The target is a RimJ/RimL family protein N-acetyltransferase from Alphaproteobacteria: MADIPRITSDRLILRPHDAGDLDACLAMWSDERVVRFIGGKPADLAETWARMLRYRGLWQLLGYGYWLVAERQTGAFVGEVGFADFKRGLGADDLYLPEAGWAISPDQAGRGYATEAAETAHRWFDTTHGGGSFCMISDGNAASVRVAEKLGYGFSHTLSYKGEPTGIFLRRGAPAT

The starting design is a 63-residue helical minibinder: MDDLEIVRRFAEVAQGKPRPQRRSGLRWAKRILEAYIEEVRDPEERAEKLRVLAALERMIAAV

Here is the predicted structure of the unmutated complex.
């Protein structure tokens, strides 16, 4: 029953991942500039495919997930944005909230696309799901800090995730209707 | 919120935590500020950020 929504901003469309998107996703997730803040190892083909399948699973099981982000007028790949429950195993630090995330292809960096895509995703989240969310921002990732601040996320605390210092940011969002 | 306001707020939040989280939060904030400093071209803006970095380093040492 989970039709993945298609939503738009001025320049972007957020849409479901399709099998034909594999090469574009691989190009992004295999790029060291993208992954240095998200686990640090470029993904191979099989890992990228598994990620795309997981996104579909999130939508089906939870009613939220990740979108592929593309330019509205050209269809050009921009990146990914969304909400997840990755079961990170944080133990006592578990927040029990949807986790927001965004990743932009380096070829598309510097155009305000991360903020535009994340704002669009959060407007959908506020109207459809409601409630709070969090994000995790790795050591030194200043660009993502600026995006999070623009979305209304506030710094809460740090934790160690897979041995790396990680900032936890919280967002209240809109009340559920 | 400008870069320094962001970092000062991170430091403020971290200072309210128990010692392990206080230390780690201040160090995390320091590395964010270092990344902002690398972007700065204006000498006066850079000098201001470097003064805040030095203060943050003293806060870390005091934990």
């Amino acid at each position: 029953m989970a039709d993945i929504p298609r939503i738009t901003s001025d320049r972007l469309i957020l849409r479901p991942h399709d099998a034909g998107d594999l090469d574009a996703c691989l190009a992004m997730w295999s790029d060291e500039r993208v992954v240095r803040f998200i686990g640090g190892k470029p993904a191979d083909l099989a890992e990228t495919w598994a990620r795309m399948l997981r996104y579909r699973g999130l939508w089906q099981l939870l009613g939220y997930g990740y979108w592929l982000v593309a330019e509205r007028q050209t269809g050009a790949f921009v990146g990914e944005v969304g909400f997840a429950d990755f079961k990170r195993g944080l133990g006592a630090d578990d927040l029990y909230l949807p986790e927001a995330g965004w990743a932009i292809s380096p070829d598309q960096a510097g155009r305000g696309y991360a903020t535009e895509a994340a704002e669009t995703a959060h407007r959908w989240f506020d109207t459809t799901h409601g409630g709070g969310s969090f994000c995790m921002i790795s050591d030194g990732n200043a660009a993502s800090v600026r995006v999070a601040e623009k979305l209304g996320y506030g710094f809460s605390h740090t934790l160690s995730y897979k041995g790396e210092p990680t900032g936890i940011f919280l967002r209240r969002g809109a009340p559920a209707t | 919120m400008d870069d320094l306001e962001i970092v000062r707020r991170f430091a403020e939040v971290a200072q309210g935590k128990p010692r392990p989280q206080r230390r780690s939060g201040l160090r995390w904030a320091k590395r964010i500020l270092e990344a902002y400093i690398e972007e700065v071209r204006d000498p006066e803006e850079r000098a201001e950020k470097l003064r805040v970095l030095a203060a943050l380093e003293r806060m870390i040492a005091a934990v």

The site on the target spans a helix carrying A142, V145, R146 and E149, a loop from D139 to N141, and strands that include I137, F155 to T158, and F169. The binder meets it mainly with its first two helices. All structures and binding effects described here are computed, and none is measured. Each mutant is made from the baseline, the best design so far, and compared with it.

## F10L

What happens with F10L, which shrinks a binder phenylalanine lying against the target's V145, F155 and F169?

Predicted binding is greatly improved, and this mutant becomes the baseline. L10 keeps F155 and F169 but leaves V145. The binder's M1 now reaches target E149 and its I6 reaches target R146, while its W28 loses a hydrogen bond to the target's I137 backbone. Leucine may let the helix settle more comfortably while still covering the aromatic patch.

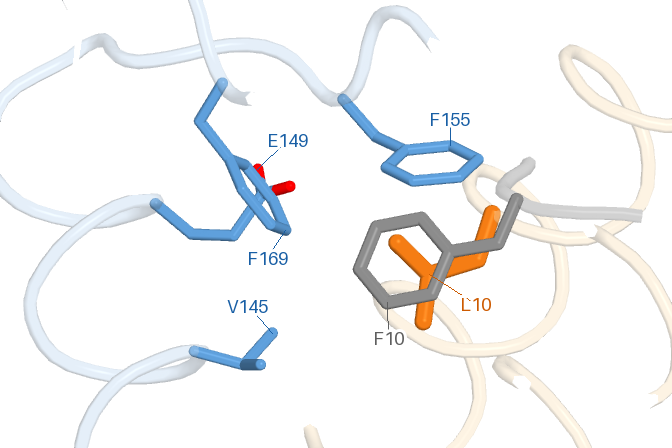
F10L is shown with the old side chain in gray, the new one in orange, and target V145, E149, F155 and F169 in blue. Each close-up shows one of several predicted models, with close polar atoms joined by dashes; the discussion ignores those that don't recur across predictions.

## I6F, R31K, I32V and Y36Q

Binder I6 touches target R146 and E149, R31 pairs with target D139, I32 covers target G140 to A142 and V145, and Y36 lies on target A142 and R146. How do I6F, R31K, I32V and Y36Q fare together?

The mutant ranks far lower and cannot be placed reliably on the target. Crowding at position 6 or thinner packing along the second helix could be responsible, but the effects cannot be separated here.

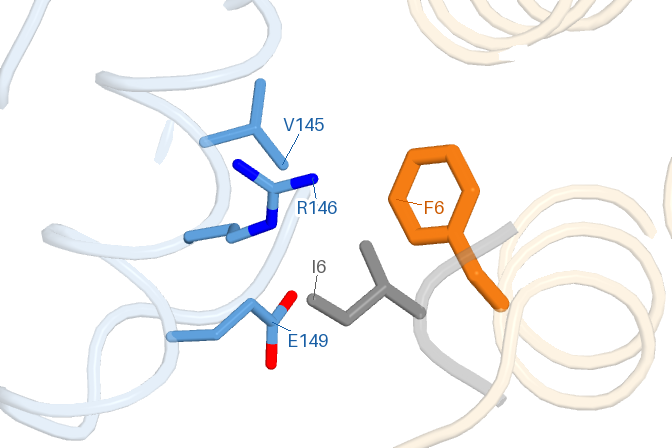
I6F is overlaid on the baseline pose beside target V145, R146 and E149.

## Y36E

What does Y36E do, given that the binder's tyrosine rests on target A142 and R146 and hydrogen-bonds to the A142 backbone?

It is computed to be highly unfavorable, with no dependable binding geometry. Glutamate might seem a good partner for R146, but it cannot replace the ring's broad surface or donate a hydrogen bond, which probably matters more.

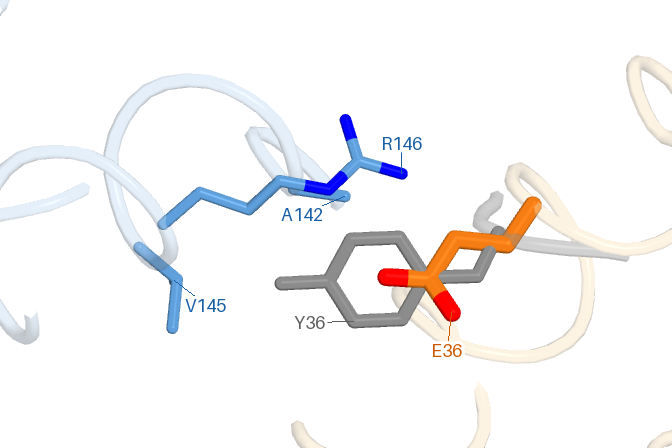
Y36E is superimposed on the baseline near target A142, V145 and R146.

## E39L

Binder E39 forms a salt bridge with target R146. What follows when E39L makes it nonpolar?

Predicted binding is sharply reduced, and the binder's placement becomes uncertain. Leucine cannot balance the arginine's charge, so the missing salt bridge is the likely cause.

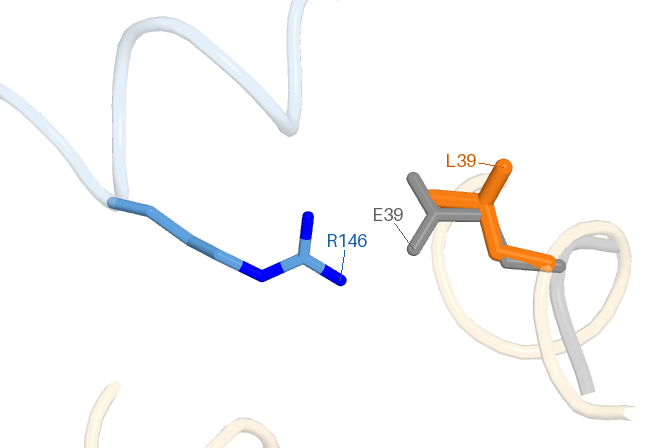
E39L appears in the baseline pose with target R146.

## A14Y

The binder's A14 only grazes target F155. What comes of putting a ring there with A14Y?

This mutant ranks much lower, and no clear arrangement of the complex emerges. There may be too little room for tyrosine between the first helix and the target strand.

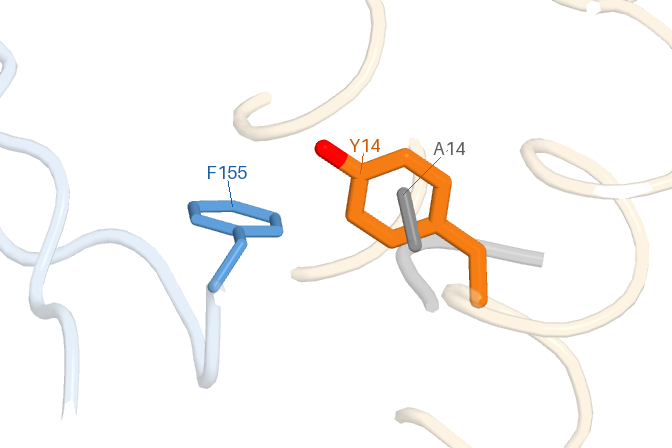
A14Y is laid onto the baseline pose next to target F155.

## K17L

In the binder loop after the first helix, K17 hydrogen-bonds to the backbone of target S156. How does K17L compare?

Predicted binding is essentially unchanged, and the baseline keeps lysine. L17 leans on target H157, and binder R9 gains a salt bridge with target E149. These contacts may offset the lost hydrogen bond, or that bond may contribute little.

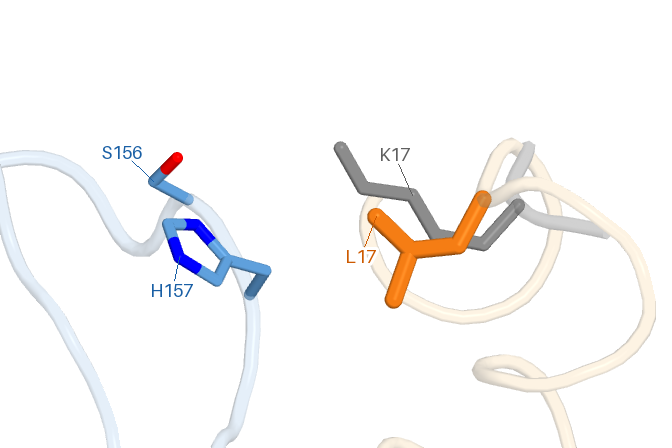
K17L is shown with target S156 and H157.

## D3Q, R9E, K17I and E39K

The binder's D3 and E39 both pair with target R146, its R9 lies at the edge of target E149, and its K17 bonds to target S156. What is the effect of combining D3Q, R9E, K17I and E39K?

The combination is computed to be strongly unfavorable and yields no trustworthy model of the complex. R146 loses both acidic partners, and like charges would face both R146 and E149. Electrostatic mismatch is plausible, though no single substitution can be blamed.

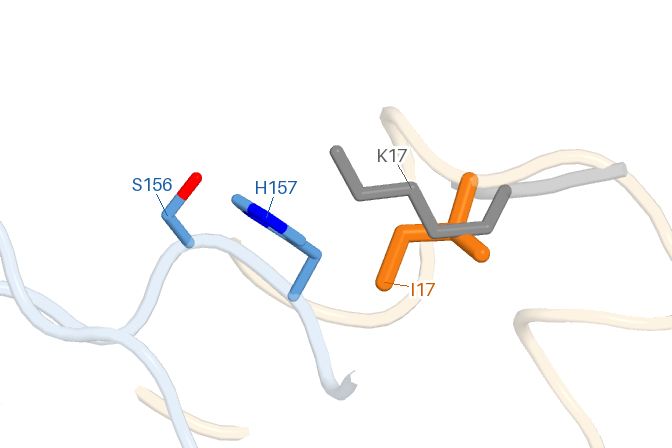
K17I is overlaid on the baseline pose near target S156 and H157.

## A11V

Binder A11 sits in the first helix without lasting contact with the target. Does A11V make a difference?

The mutant ranks about level with the baseline and is not adopted. V11 also stays off the target, which probably explains the tolerance. A salt bridge from binder R9 to target E149 appears without evident benefit.

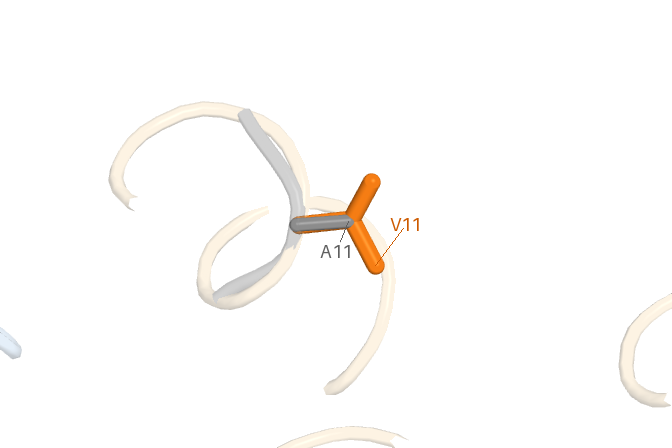
A11V is shown with no target residue close enough to draw.

## E39S

How does E39S fare, with a small polar residue replacing the binder glutamate that pairs with target R146?

Predicted binding is greatly reduced, leaving the binder without a well-defined position. Since serine and leucine both do poorly, this position seems to need the negative charge and reach of glutamate.

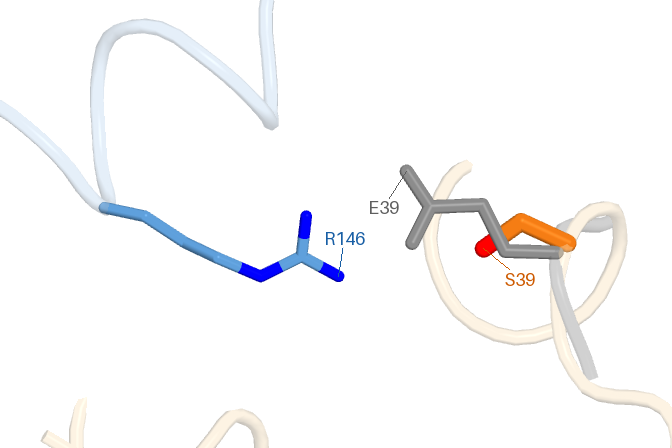
E39S is superimposed on the baseline beside target R146.

## M59Q

M59 belongs to the binder's third helix and has no regular partner on the target. What does M59Q change?

It is computed to be roughly neutral, so the baseline stands. Q59 does not engage the target either. Binder M1 loses its contact with target E149, which suggests that this contact is dispensable.

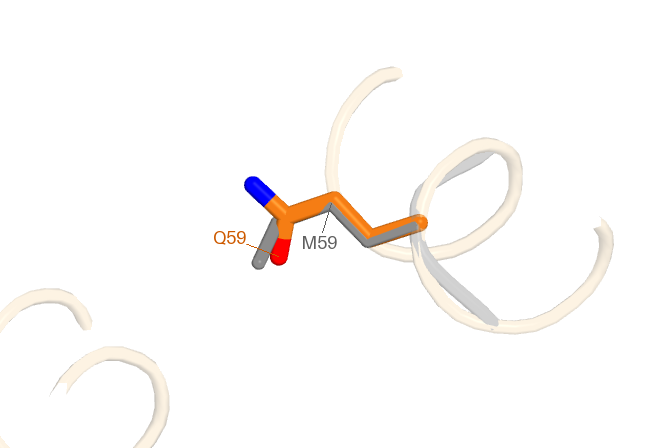
M59Q is drawn with no target residue nearby.

## M1V, K17L, R31S and I32Y

Binder M1 touches target E149, K17 bonds to target S156, R31 pairs with target D139, and I32 fits against target G140 to A142 and V145. Where does a mutant with M1V, K17L, R31S and I32Y rank?

It ranks far lower, and its contacts cannot be assigned with confidence. K17L alone is neutral, which points toward the other substitutions or their combination. Tyrosine may be too bulky so near the target loop, and serine gives up the salt bridge, but neither effect is isolated.

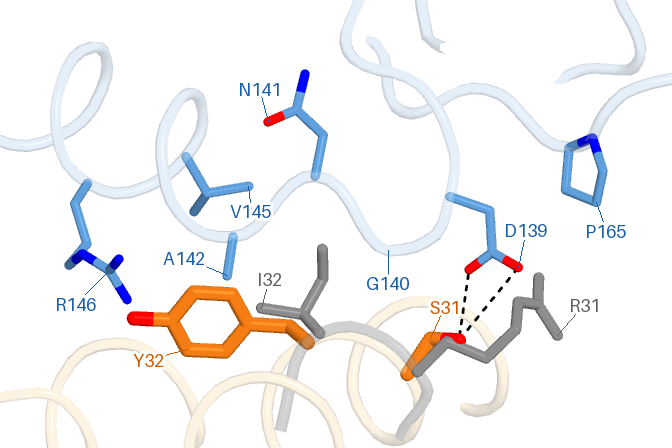
I32Y and R31S are shown among target residues including D139, G140, N141, A142 and V145.

## D3S, I6R, A14L and R31L

The binder's D3 and R31 form salt bridges with target R146 and D139, respectively, while its I6 touches target R146 and E149 and its A14 skims target F155. What results from D3S, I6R, A14L and R31L?

Predicted binding is much reduced, with no convincing bound arrangement. Possible causes include the removal of both salt bridges, a positive charge beside R146, and bulk at position 14, as suspected for A14Y.

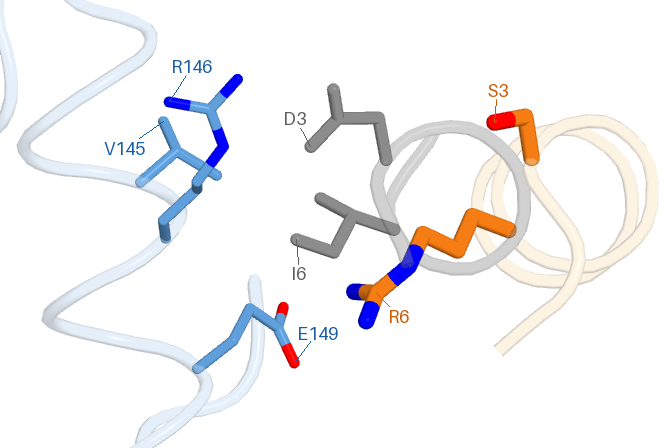
I6R and D3S are laid onto the baseline pose with target V145, R146 and E149.

## M1N

At the binder's N-terminus, M1 lies against target E149. How does the design respond to M1N?

Predicted binding stays about the same, and the substitution is not kept. N1 makes no persistent contact, while binder R9 pairs with E149. The terminus is probably flexible and adds little to the interface.

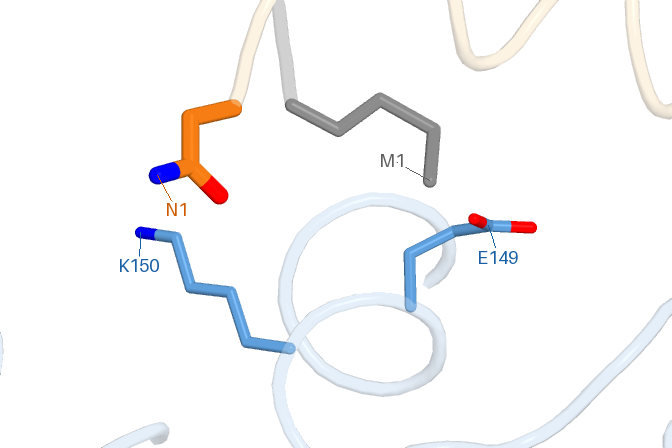
M1N is shown near target E149 and K150.

## K17G, R23L, W28Y and R31S

Binder W28 nestles among the target's I137, V145, F155, T158, P165 to G167, and F169. The binder's K17 bonds to target S156, its R31 pairs with target D139, and its R23 has no consistent contact. What do K17G, R23L, W28Y and R31S do together?

The set is computed to be about neutral and is not carried forward. Y28 keeps much of the same pocket, touches target D139 and hydrogen-bonds to the target's I137 backbone. S31 still touches D139 and bonds to the backbone of target G140, while G17 and L23 stay off the target. The new hydrogen bonds may compensate for the smaller ring and the lost salt bridge.

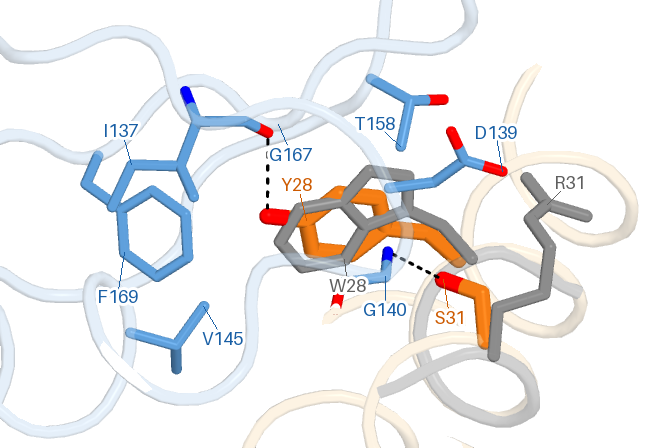
W28Y and R31S appear with target residues including I137, D139, G140, T158 and F169.

## V13F

V13, in the binder's first helix, sits against target F155 and S156. What happens when V13F enlarges it?

The mutant ranks far lower. F13 keeps both contacts and adds target H157, and binder R9 pairs with target E149, so the contacts do not explain the result. Strain from fitting the ring is one possibility.

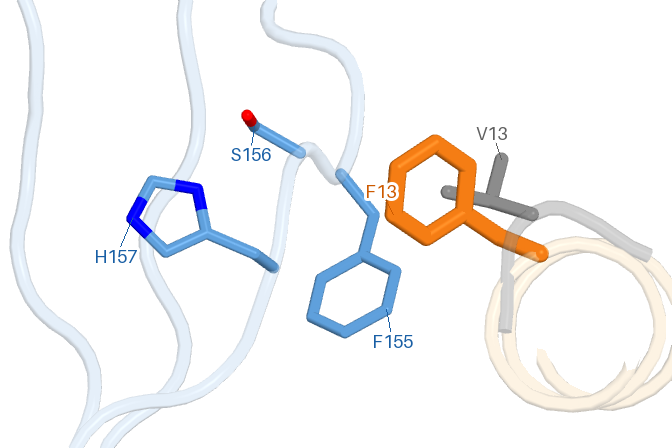
V13F is shown beside target F155, S156 and H157.

## R31E

Binder R31 lies along target D139 and forms a salt bridge with it. What does reversing its charge with R31E do?

The substitution is computed to be very unfavorable, and the binder finds no reliable placement. Serine is tolerated here in the mutant containing W28Y, so repulsion from D139 is a likelier explanation than loss of the salt bridge alone.

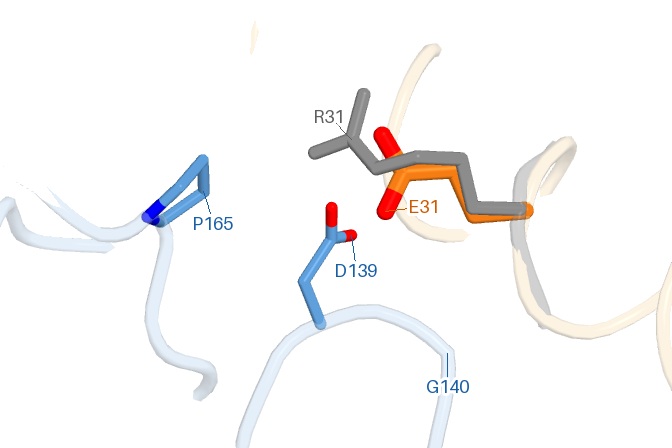
R31E is overlaid on the baseline pose near target D139, G140 and P165.

## D2T, A11V, P20E and M59Q

The binder's D2 lies near its N-terminus, and its A11, P20 and M59 lie in the first, second and third helices, none in sustained contact with the target. How do D2T, A11V, P20E and M59Q fare as a group?

Predicted binding is improved, and all four enter the baseline. The new residues also lack stable target contacts, but binder Q21 gains a hydrogen bond to the backbone of target T158. Replacing the neighboring proline might adjust the start of the second helix. A11V and M59Q are each neutral alone, but D2T and P20E are not tested separately, so the gain belongs to the group.

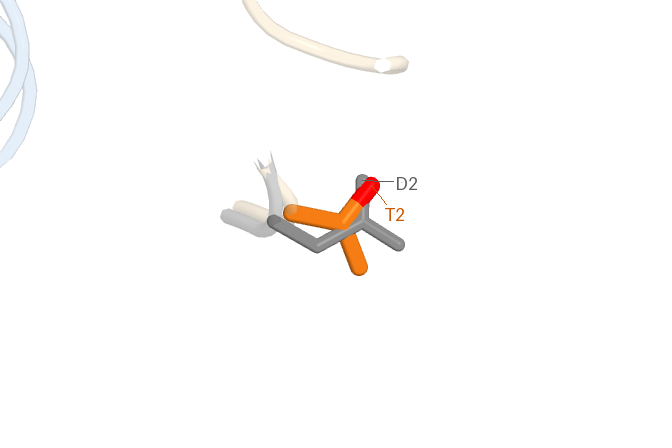
D2T is shown with no target residue within drawing range.

## D3Q, A14S, Q21S and S24Q

Binder Q21 and S24 both hydrogen-bond to target T158, while D3 pairs with target R146 and A14 brushes target F155. What is the effect of D3Q, A14S, Q21S and S24Q?

This mutant ranks much lower and is set aside. S21 and Q24 make only glancing contact with T158, as Q3 does with R146 and S14 with F155. The lost hydrogen bonds and salt bridge probably share the cost. Exchanging serine and glutamine preserves polarity, but apparently not the reach each bond needs.

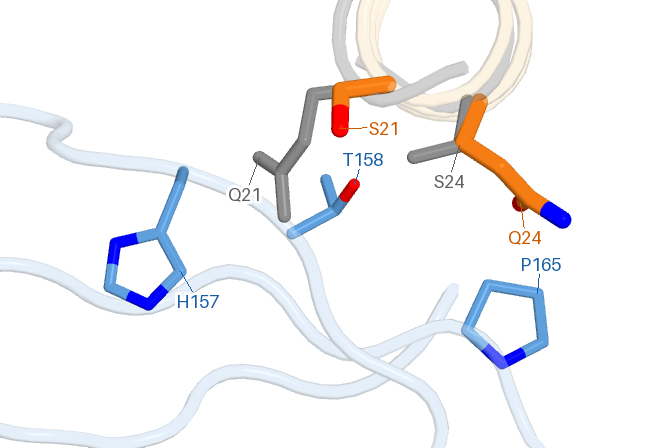
Q21S and S24Q are shown with target H157, T158 and P165.

## The resulting design

The best design carries D2T, F10L, A11V, P20E and M59Q, and it ranks far higher than the start, with a confidently predicted interface: MTDLEIVRRLVEVAQGKPREQRRSGLRWAKRILEAYIEEVRDPEERAEKLRVLAALERQIAAV

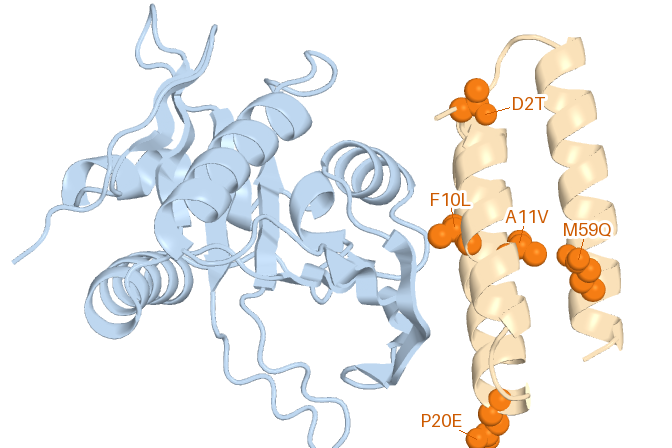
The whole final complex has the target in pale blue, the binder in pale orange, and the side chains that differ from the start as orange spheres.

## What does this target want from a binder?

The predictions favor a closely fitted hydrophobic center. Against the target's F155 and F169, binder position 10 does better with leucine than phenylalanine, and neighboring V13 and A14 are best kept small. Binder position 28 holds an aromatic ring, either tryptophan or, with accompanying substitutions, tyrosine. The binder's I6, I32 and Y36 cover the target helix and adjoining loop, although only Y36 is tested alone.

Around that center, the predictions favor complementary charges and polar side chains of suitable length. The clearest case is binder E39 opposite target R146, which binder D3 also engages. Binder R31 suits target D139, and binder Q21 and S24 supply hydrogen bonds to target T158. Binder positions 1, 11, 17 and 59 tolerate the single substitutions tried.

The modelled results argue against aromatic bulk at binder positions 10, 13 and 14, glutamate at 31 or 36, and removal of the negative charge at 39.